# Substitutions in a minibinder against a glutathione transferase

The target is glutathione transferase from Paramuricea clavata.

Target sequence: MPVYKLIYFKSRGRGEMIRLAFAAAGVKYEDCRLTREEFEELKASGIVPFDQLPILEVDGKILAKSMTICKYVARETGFAPTESFEVAKADMIVDGIDDLTDKGVQVFIEKDEETKELWVNFA

Starting binder: GDDYVDEFIDKFDDFRKKIRKKARKLLKNEVSTKTKIYVRVLAGLHFIKFYEGFKLFIKYYEKKKKKKKNQ

Modelled complex:
């Protein structure tokens, strides 16, 4: 069994679905919750691939990006599809939902350049 | 003003409902139960991102309104 350590903040945020994936699978992991100061120190050490949380440590190896982490955990814990075309169809639907949420945001930000910049920096 | 903020919130909620409806339709016709769970977990990340972005817009708009009032 790999040793899993999820590194995120205390808040639910982008770590929430990853935490839920581990819990639903009944797989043990270390839920490492950082303060803002601890994150700045970790970021300065150079091991945070995109200077963003969450990251998942797997036997000392670093994986970043919440969607990527969630897909990895799903495969390792056995609730991801394994047949190639079924995986492709699942990913197609998820990507389509991402497109829809992005379009929803665009409707709200097109009238205000400052709001558009806020979203770009957030995303 | 206040009418603009309320209208923005209503449109945002309407879009969120439409996205959930389309997601259910896509899932209904295509995939195994296991794959439905997989998709729902991953789509949950997009809905969380959407919701967190919405909270940032509200905070930003409230700051802008407050700053304008103090001028």
């Amino acid at each position: 069994m790999p040793v899993y350590k999820l590194i995120y903040f205390k808040s639910r945020g982008r770590g929430e679905m990853i935490r839920l994936a581990f819990a639903a699978a009944g797989v043990k992991y270390e839920d490492c919750r950082l303060t803002r100061e601890e994150f700045e120190e970790l970021k300065a050490s150079g091991i945070v691939p995109f200077d963003q949380l969450p990251i998942l440590e797997v036997d000392g190896k670093i994986l970043a990006k919440s969607m990527t982490i969630c897909k990895y955990v799903a495969r390792e814990t056995g609730f991801a599809p394994t047949e190639s075309f079924e995986v492709a169809k699942a990913d197609m639907i998820v990507d389509g939902i991402d497109d829809l949420t992005d379009k929803g945001v665009q409707v709200f930000i097109e009238k205000d350049e400052e709001t558009k910049e806020l979203w770009v920096n957030f995303a | 003003g206040d009418d603009y903020v309320d209208e923005f919130i209503d449109k945002f909620d309407d879009f969120r409902k439409k996205i959930r409806k389309k997601a259910r339709k896509l899932l209904k016709n295509e995939v195994s139960t296991k794959t439905k769970i997989y998709v729902r977990v991953l789509a949950g990340l997009h809905f969380i991102k959407f919701y967190e972005g919405f909270k940032l817009f509200i905070k930003y708009y409230e700051k802008k309104k407050k700053k304008k009032k103090n001028q």

All structures and outcomes here are computed predictions, not measurements, and real binding may differ.

## 1. Ile19Leu, Glu30Leu, Lys34Ile

With the starting binder as the template, Ile19Leu, Glu30Leu and Lys34Ile make predicted affinity fall sharply. In the template, Ile19 in helix 1 touches target Leu100 and Thr101, loop residue Glu30 forms a salt bridge with target Lys89, and Lys34 in helix 2 hydrogen-bonds to the backbone of target Gly78. Hydrocarbon side chains cannot make those polar links, but the mutant has no reliable placement, so the cause stays open.

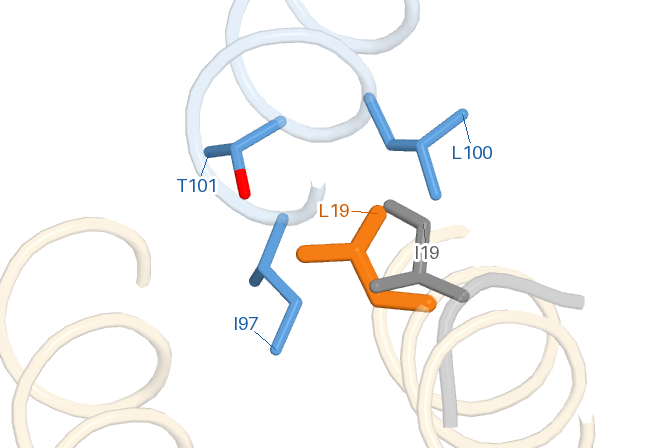
Ile19Leu beside target Ile97, Leu100 and Thr101, with the old side chain gray, the new one orange and target residues blue. Throughout, dashed lines are the polar contacts of just the one model drawn; the text goes by what most predictions agree on, which may be fewer bonds.

## 2. Phe12Ile, Leu56Phe, Phe57His

Phe12Ile, Leu56Phe and Phe57His probably bring a predicted loss. In helix 1, Phe12 only grazes target Phe108. In helix 2, Leu56 meets target Phe122, and Phe57 lies against target Thr115, Leu118 and Trp119. The mutant's position is too uncertain to show what replaces these contacts.

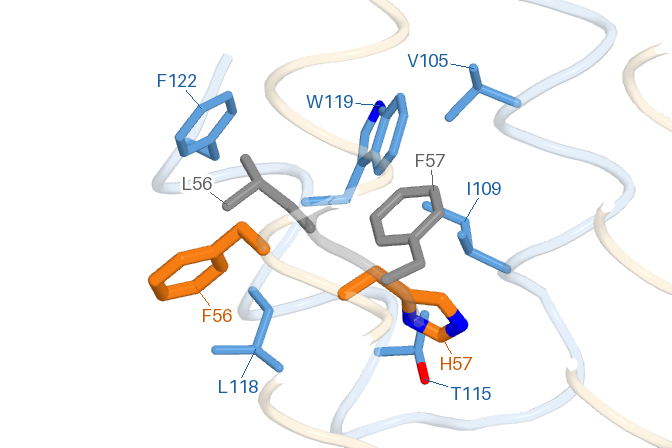
Phe57His and Leu56Phe near target Thr115, Leu118, Trp119 and Phe122.

## 3. Lys11Gly, Ile37Thr, Tyr38His

Combining Lys11Gly, Ile37Thr and Tyr38His gives a large predicted loss, with no dependable bound arrangement. The template's Lys11 touches target Phe108, and its Ile37 touches target Phe79. Tyr38, in helix 2, nestles among target Ala74, Phe79, Ala80, Pro81 and Ala90 and hydrogen-bonds to Asp91. Smaller, more polar residues may fill this hydrophobic patch poorly, and glycine may also loosen helix 1.

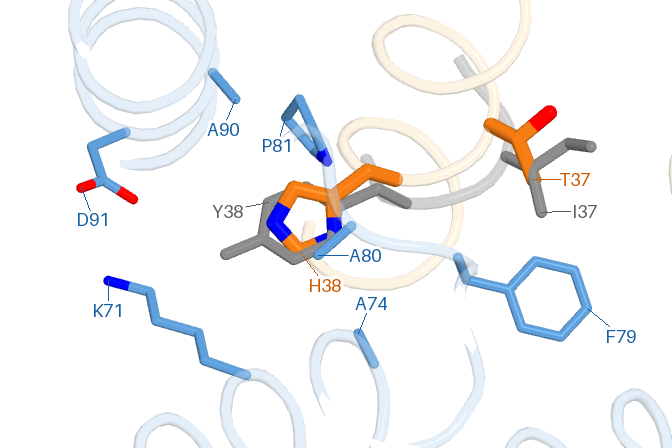
Tyr38His and Ile37Thr near target Phe79, Pro81, Ala90 and Asp91.

## 4. Phe15Ile

With Phe15Ile alone, in helix 1, predicted affinity rises sharply. Phenylalanine rests only on target Gly104, whereas isoleucine also reaches Val107 and Phe108. Binder Phe50 gains contact with Gly104 too. The compact, branched side chain plausibly lets the binder settle more snugly against this target helix. This mutant becomes the template.

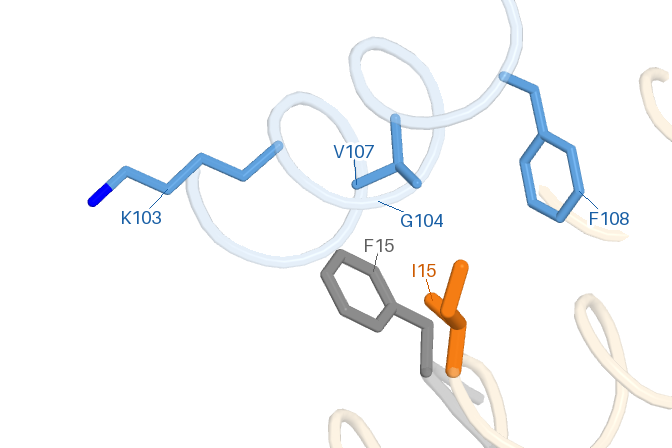
Phe15Ile beside target Gly104, Val107 and Phe108.

## 5. Ile37Leu, Val39Thr

Ile37Leu and Val39Thr, both in helix 2, yield a predicted gain. Leucine keeps the contact with target Phe79, while threonine retains target Ala90 and Ile93 but gives up Val94. Binder Leu26, Leu27 and Asn29 pick up target Gly96, Ile97 and Ile93, respectively, so the benefit may come from a shift in overall fit. Both substitutions are carried forward.

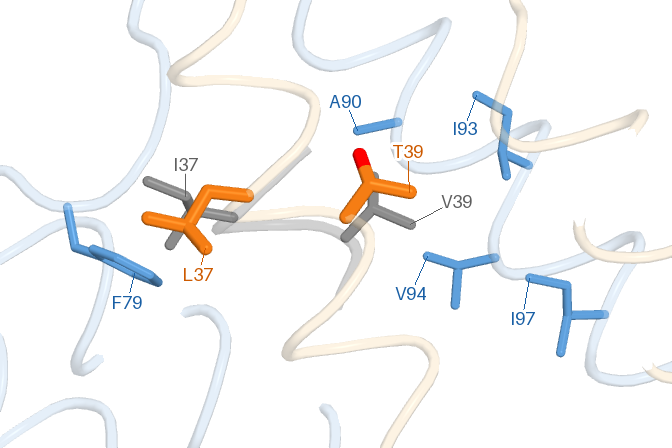
Val39Thr and Ile37Leu with target Phe79, Ala90, Ile93 and Val94.

## 6. Val41Met, Gly53Ala

After Val41Met and Gly53Ala in helix 2, predicted affinity falls. Methionine adds target Cys70 to valine's partners, Met17 and Phe79, while alanine loses glycine's faint contact with target Trp119 and Phe122. Binder Ile15 also parts from target Val107 and Phe108, which may outweigh the added packing. The template stands.

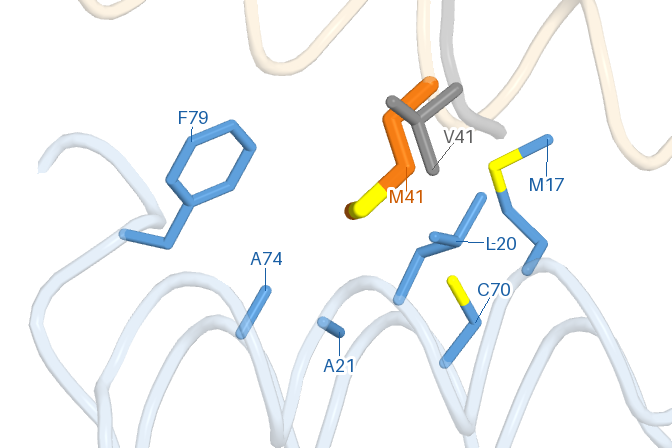
Val41Met among target Met17, Cys70 and Phe79.

## 7. Gly44Glu

Gly44Glu, in helix 2, produces a predicted loss. Glutamate presses against target Met17, which glycine only brushes, and binder Lys11, Phe12 and Ile15 lose contacts at target Val107 or Phe108. A larger, charged group may be a poor neighbor for methionine and may displace the binder.

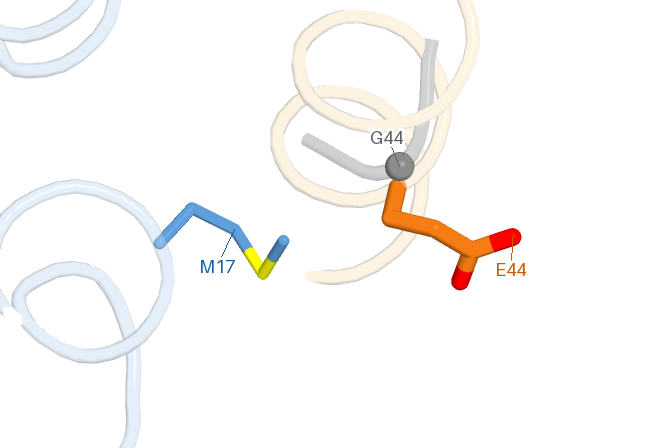
Gly44Glu next to target Met17.

## 8. Val41Met, His46Val

Pairing Val41Met with His46Val in helix 2 leaves predicted affinity about level. Here methionine touches only target Phe79. At position 46, valine trades target Met67 and Val94 for Ile97 and Thr101 while staying beside Asp98. The exchanges may balance, and neither substitution is kept.

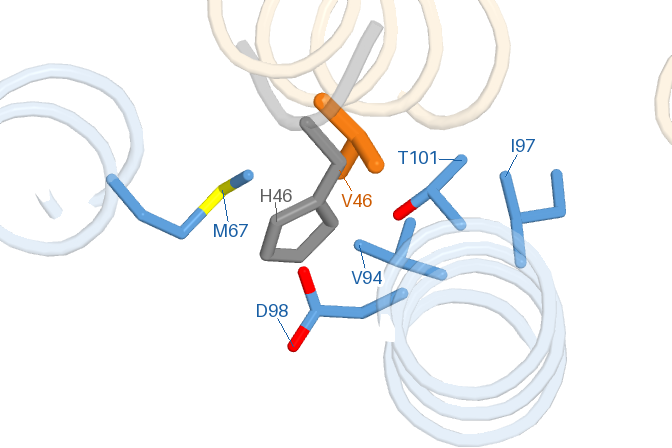
His46Val amid target Met67, Val94, Ile97, Asp98 and Thr101.

## 9. Phe54Gly, Phe57Gln

Phe54Gly and Phe57Gln make little difference to predicted affinity. These helix 2 positions lose target Phe108 and Ile109, but glutamine keeps target Thr115, Leu118 and Trp119, adding a hydrogen bond to the tryptophan. Binder Phe50 now reaches target Phe108 and Trp119, perhaps compensating for the missing rings. The template is unchanged.

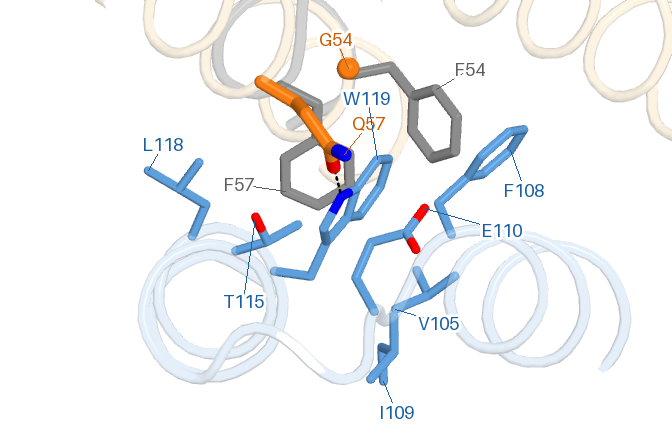
Phe57Gln and Phe54Gly near target Phe108, Thr115, Leu118 and Trp119.

## 10. His46Arg

With His46Arg, predicted affinity falls. Arginine forms a salt bridge with target Asp98 and touches Ile97, but leaves Met67 and Val94. Meanwhile binder Phe12 and Ile15 lose contacts at target Val107 or Phe108. Accommodating the long side chain may cost more packing than the charge pair repays.

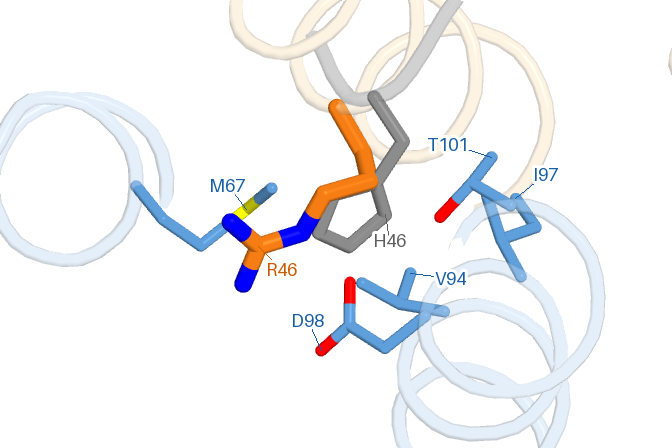
His46Arg with target Met67, Val94, Ile97 and Asp98.

## 11. Phe8Gln, Glu30Leu, Val41Met

Phe8Gln, Glu30Leu and Val41Met together give a predicted gain. Glutamine in helix 1 keeps only a trace of the contact with target Phe108. In the loop, leucine replaces a backbone hydrogen bond to target Lys89 with packing against Lys89 and Ile93. Methionine spans target Met17, Ala21, Cys70 and Phe79. Broader hydrophobic coverage is a plausible reason, though no single substitution can be credited. All three enter the template.

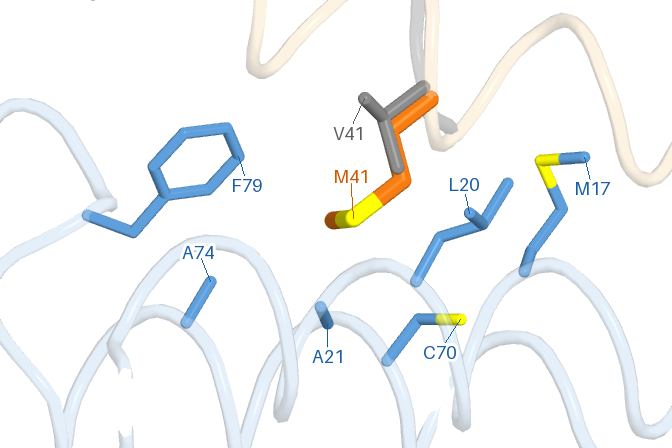
Val41Met among target Met17, Ala21, Cys70 and Phe79.

## 12. Tyr38Gln

Tyr38Gln alone causes a large predicted loss, and the mutant cannot be placed with confidence. The template's tyrosine sits among target Ala74, Phe79, Ala80, Pro81 and Ala90. Glutamine can hydrogen-bond but lacks a broad nonpolar face. This suggests the pocket needs a large ring, consistent with the histidine in mutant 3.

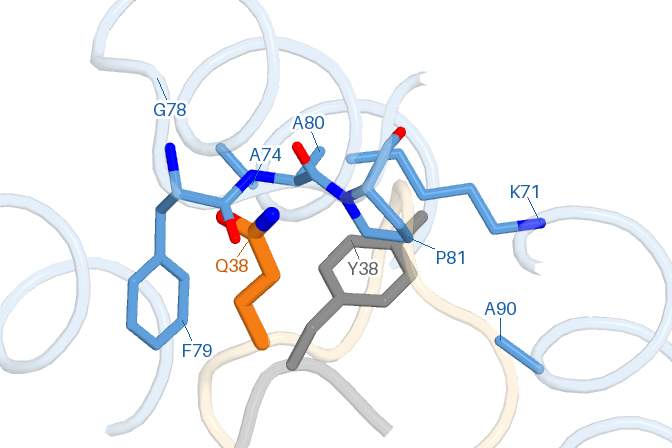
Tyr38Gln laid onto the template's pose, near target Ala74, Phe79, Pro81 and Ala90.

## 13. Leu30Ile, Phe50Trp, Tyr60Glu

Under Leu30Ile, Phe50Trp and Tyr60Glu, predicted affinity falls. The loop isoleucine keeps target Ile93 but loses Lys89. In helix 2, tryptophan swaps target Val105 for Trp119, and glutamate abandons tyrosine's contacts with target Glu114 and Leu118. Repulsion from Glu114 could contribute, but the three effects cannot be separated.

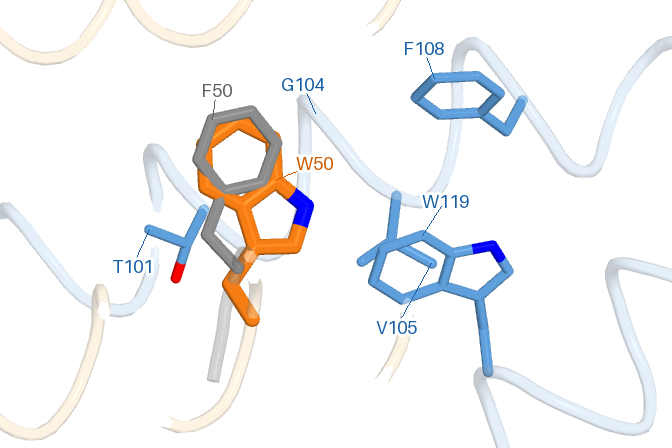
Phe50Trp beside target Thr101, Gly104, Val105 and Trp119.

## 14. Phe50Val

Phe50Val by itself brings a large predicted loss. Valine still touches target Thr101 and Val105 but misses Gly104, and binder Glu52 loses its salt bridge with target Arg14. Glycine leaves a shallow hollow on a helix, which a flat ring probably covers better than a short branch can.

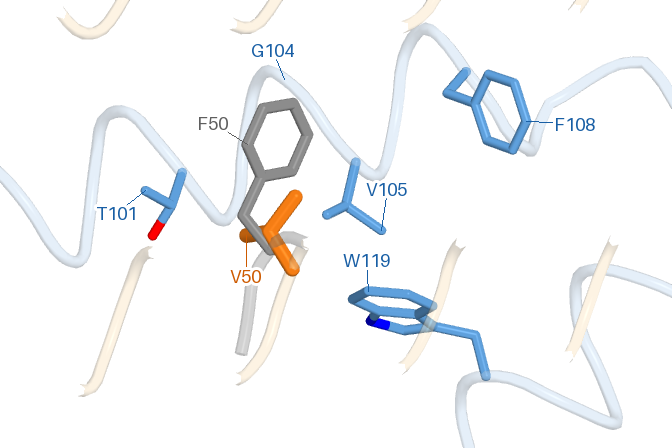
Phe50Val beside target Thr101, Gly104 and Val105.

## 15. Ile48Tyr, Lys49Gln, Tyr60Ser

With Ile48Tyr, Lys49Gln and Tyr60Ser in helix 2, predicted affinity holds roughly steady. The new tyrosine keeps target Gly13 and Arg14 but loses Met17, and glutamine only skims Arg14. Serine leaves target Glu114 and Leu118 to hydrogen-bond with Asp112 and Thr115, suggesting that this polar edge accepts different partners. None is adopted.

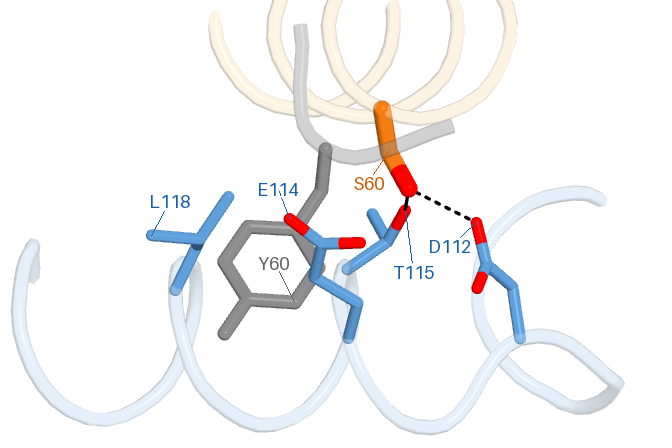
Tyr60Ser near target Asp112, Glu114, Thr115 and Leu118.

## 16. His46Asn

His46Asn leaves predicted affinity essentially unchanged. Asparagine touches target Ile97 and Asp98, giving up Met67 and Val94, while binder Lys49 gains a salt bridge to Asp98. Compact side chains seem tolerated here, and the template keeps histidine.

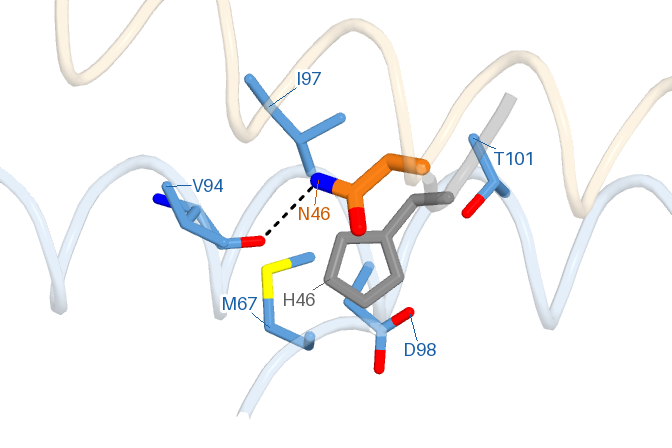
His46Asn with target Met67, Val94, Ile97 and Asp98.

## 17. Leu30Phe, Leu37Lys, Phe50Gly

When Leu30Phe, Leu37Lys and Phe50Gly are combined, predicted affinity falls steeply. The loop phenylalanine exchanges leucine's packing for a backbone hydrogen bond to target Lys89, and lysine still touches target Phe79. Glycine vacates target Thr101, Gly104 and Val105. Mutant 14 makes the missing ring a likely cause, although the other substitutions may contribute.

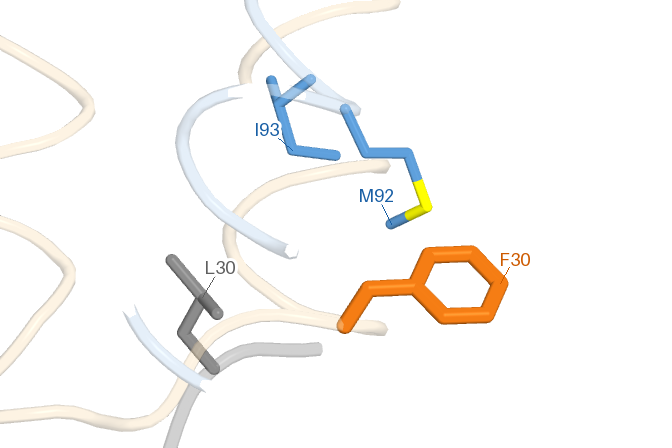
Leu30Phe near target Met92 and Ile93, with the old binder laid onto the new pose.

## 18. Ala23Phe, Met41Leu, Lys64Arg

Ala23Phe, Met41Leu and Lys64Arg give no clear predicted gain or loss. Phenylalanine in helix 1 adds target Ile93 to Ile97. Leucine keeps target Ala21 and Phe79, trading Met17 and Cys70 for Leu20. Arginine, late in helix 2, preserves the salt bridge to target Asp112. Each keeps its position's hydrophobic or charged character, which may explain the tie. The template stays.

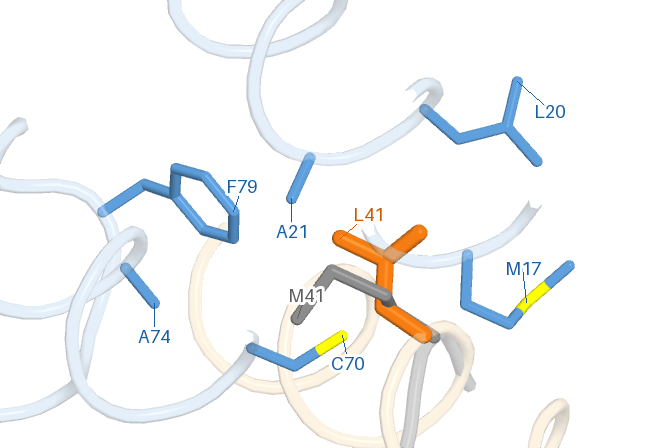
Met41Leu among target Met17, Leu20, Ala21, Cys70 and Phe79.

## What the predictions favor

Mutant 11 is the best design, with a large predicted gain over the start. It carries Phe8Gln, Phe15Ile, Glu30Leu, Ile37Leu, Val39Thr and Val41Met.

Final binder: GDDYVDEQIDKFDDIRKKIRKKARKLLKNLVSTKTKLYTRMLAGLHFIKFYEGFKLFIKYYEKKKKKKKNQ

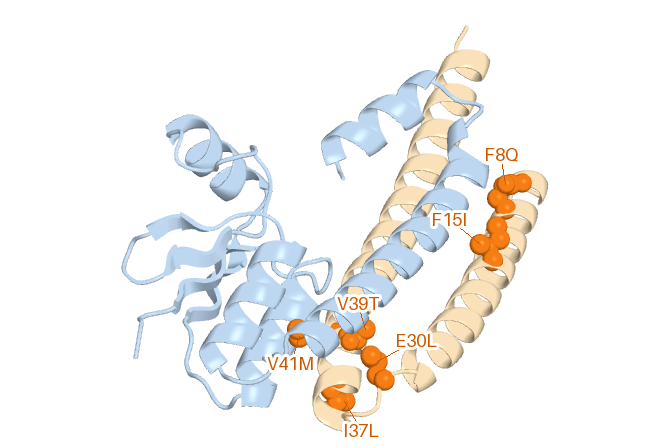
The final complex, with the target pale blue, the binder pale orange and side chains that differ from the start as orange spheres.

The predictions favor a closely fitted hydrophobic face. Its clearest anchors are binder Tyr38, beside target Phe79 and Pro81, and binder Phe50, over target Gly104. At binder position 15, compact isoleucine is preferred to phenylalanine, and several predicted losses coincide with its withdrawal from target Val107. Binder Leu30, Leu37, Thr39 and Met41 extend the face, though their support comes only from combined substitutions. Binder Leu42 and Leu45 pack centrally around target Met67 but are untested.

There appears to be more freedom at binder position 46, provided the side chain stays compact, and at 57 and 60, where neutral hydrogen-bonding residues are tolerated in combination. The predictions disfavor shrinking the binder's rings at 38 or 50, putting glutamate in place of its Gly44, and placing arginine at 46, even though it gains a salt bridge.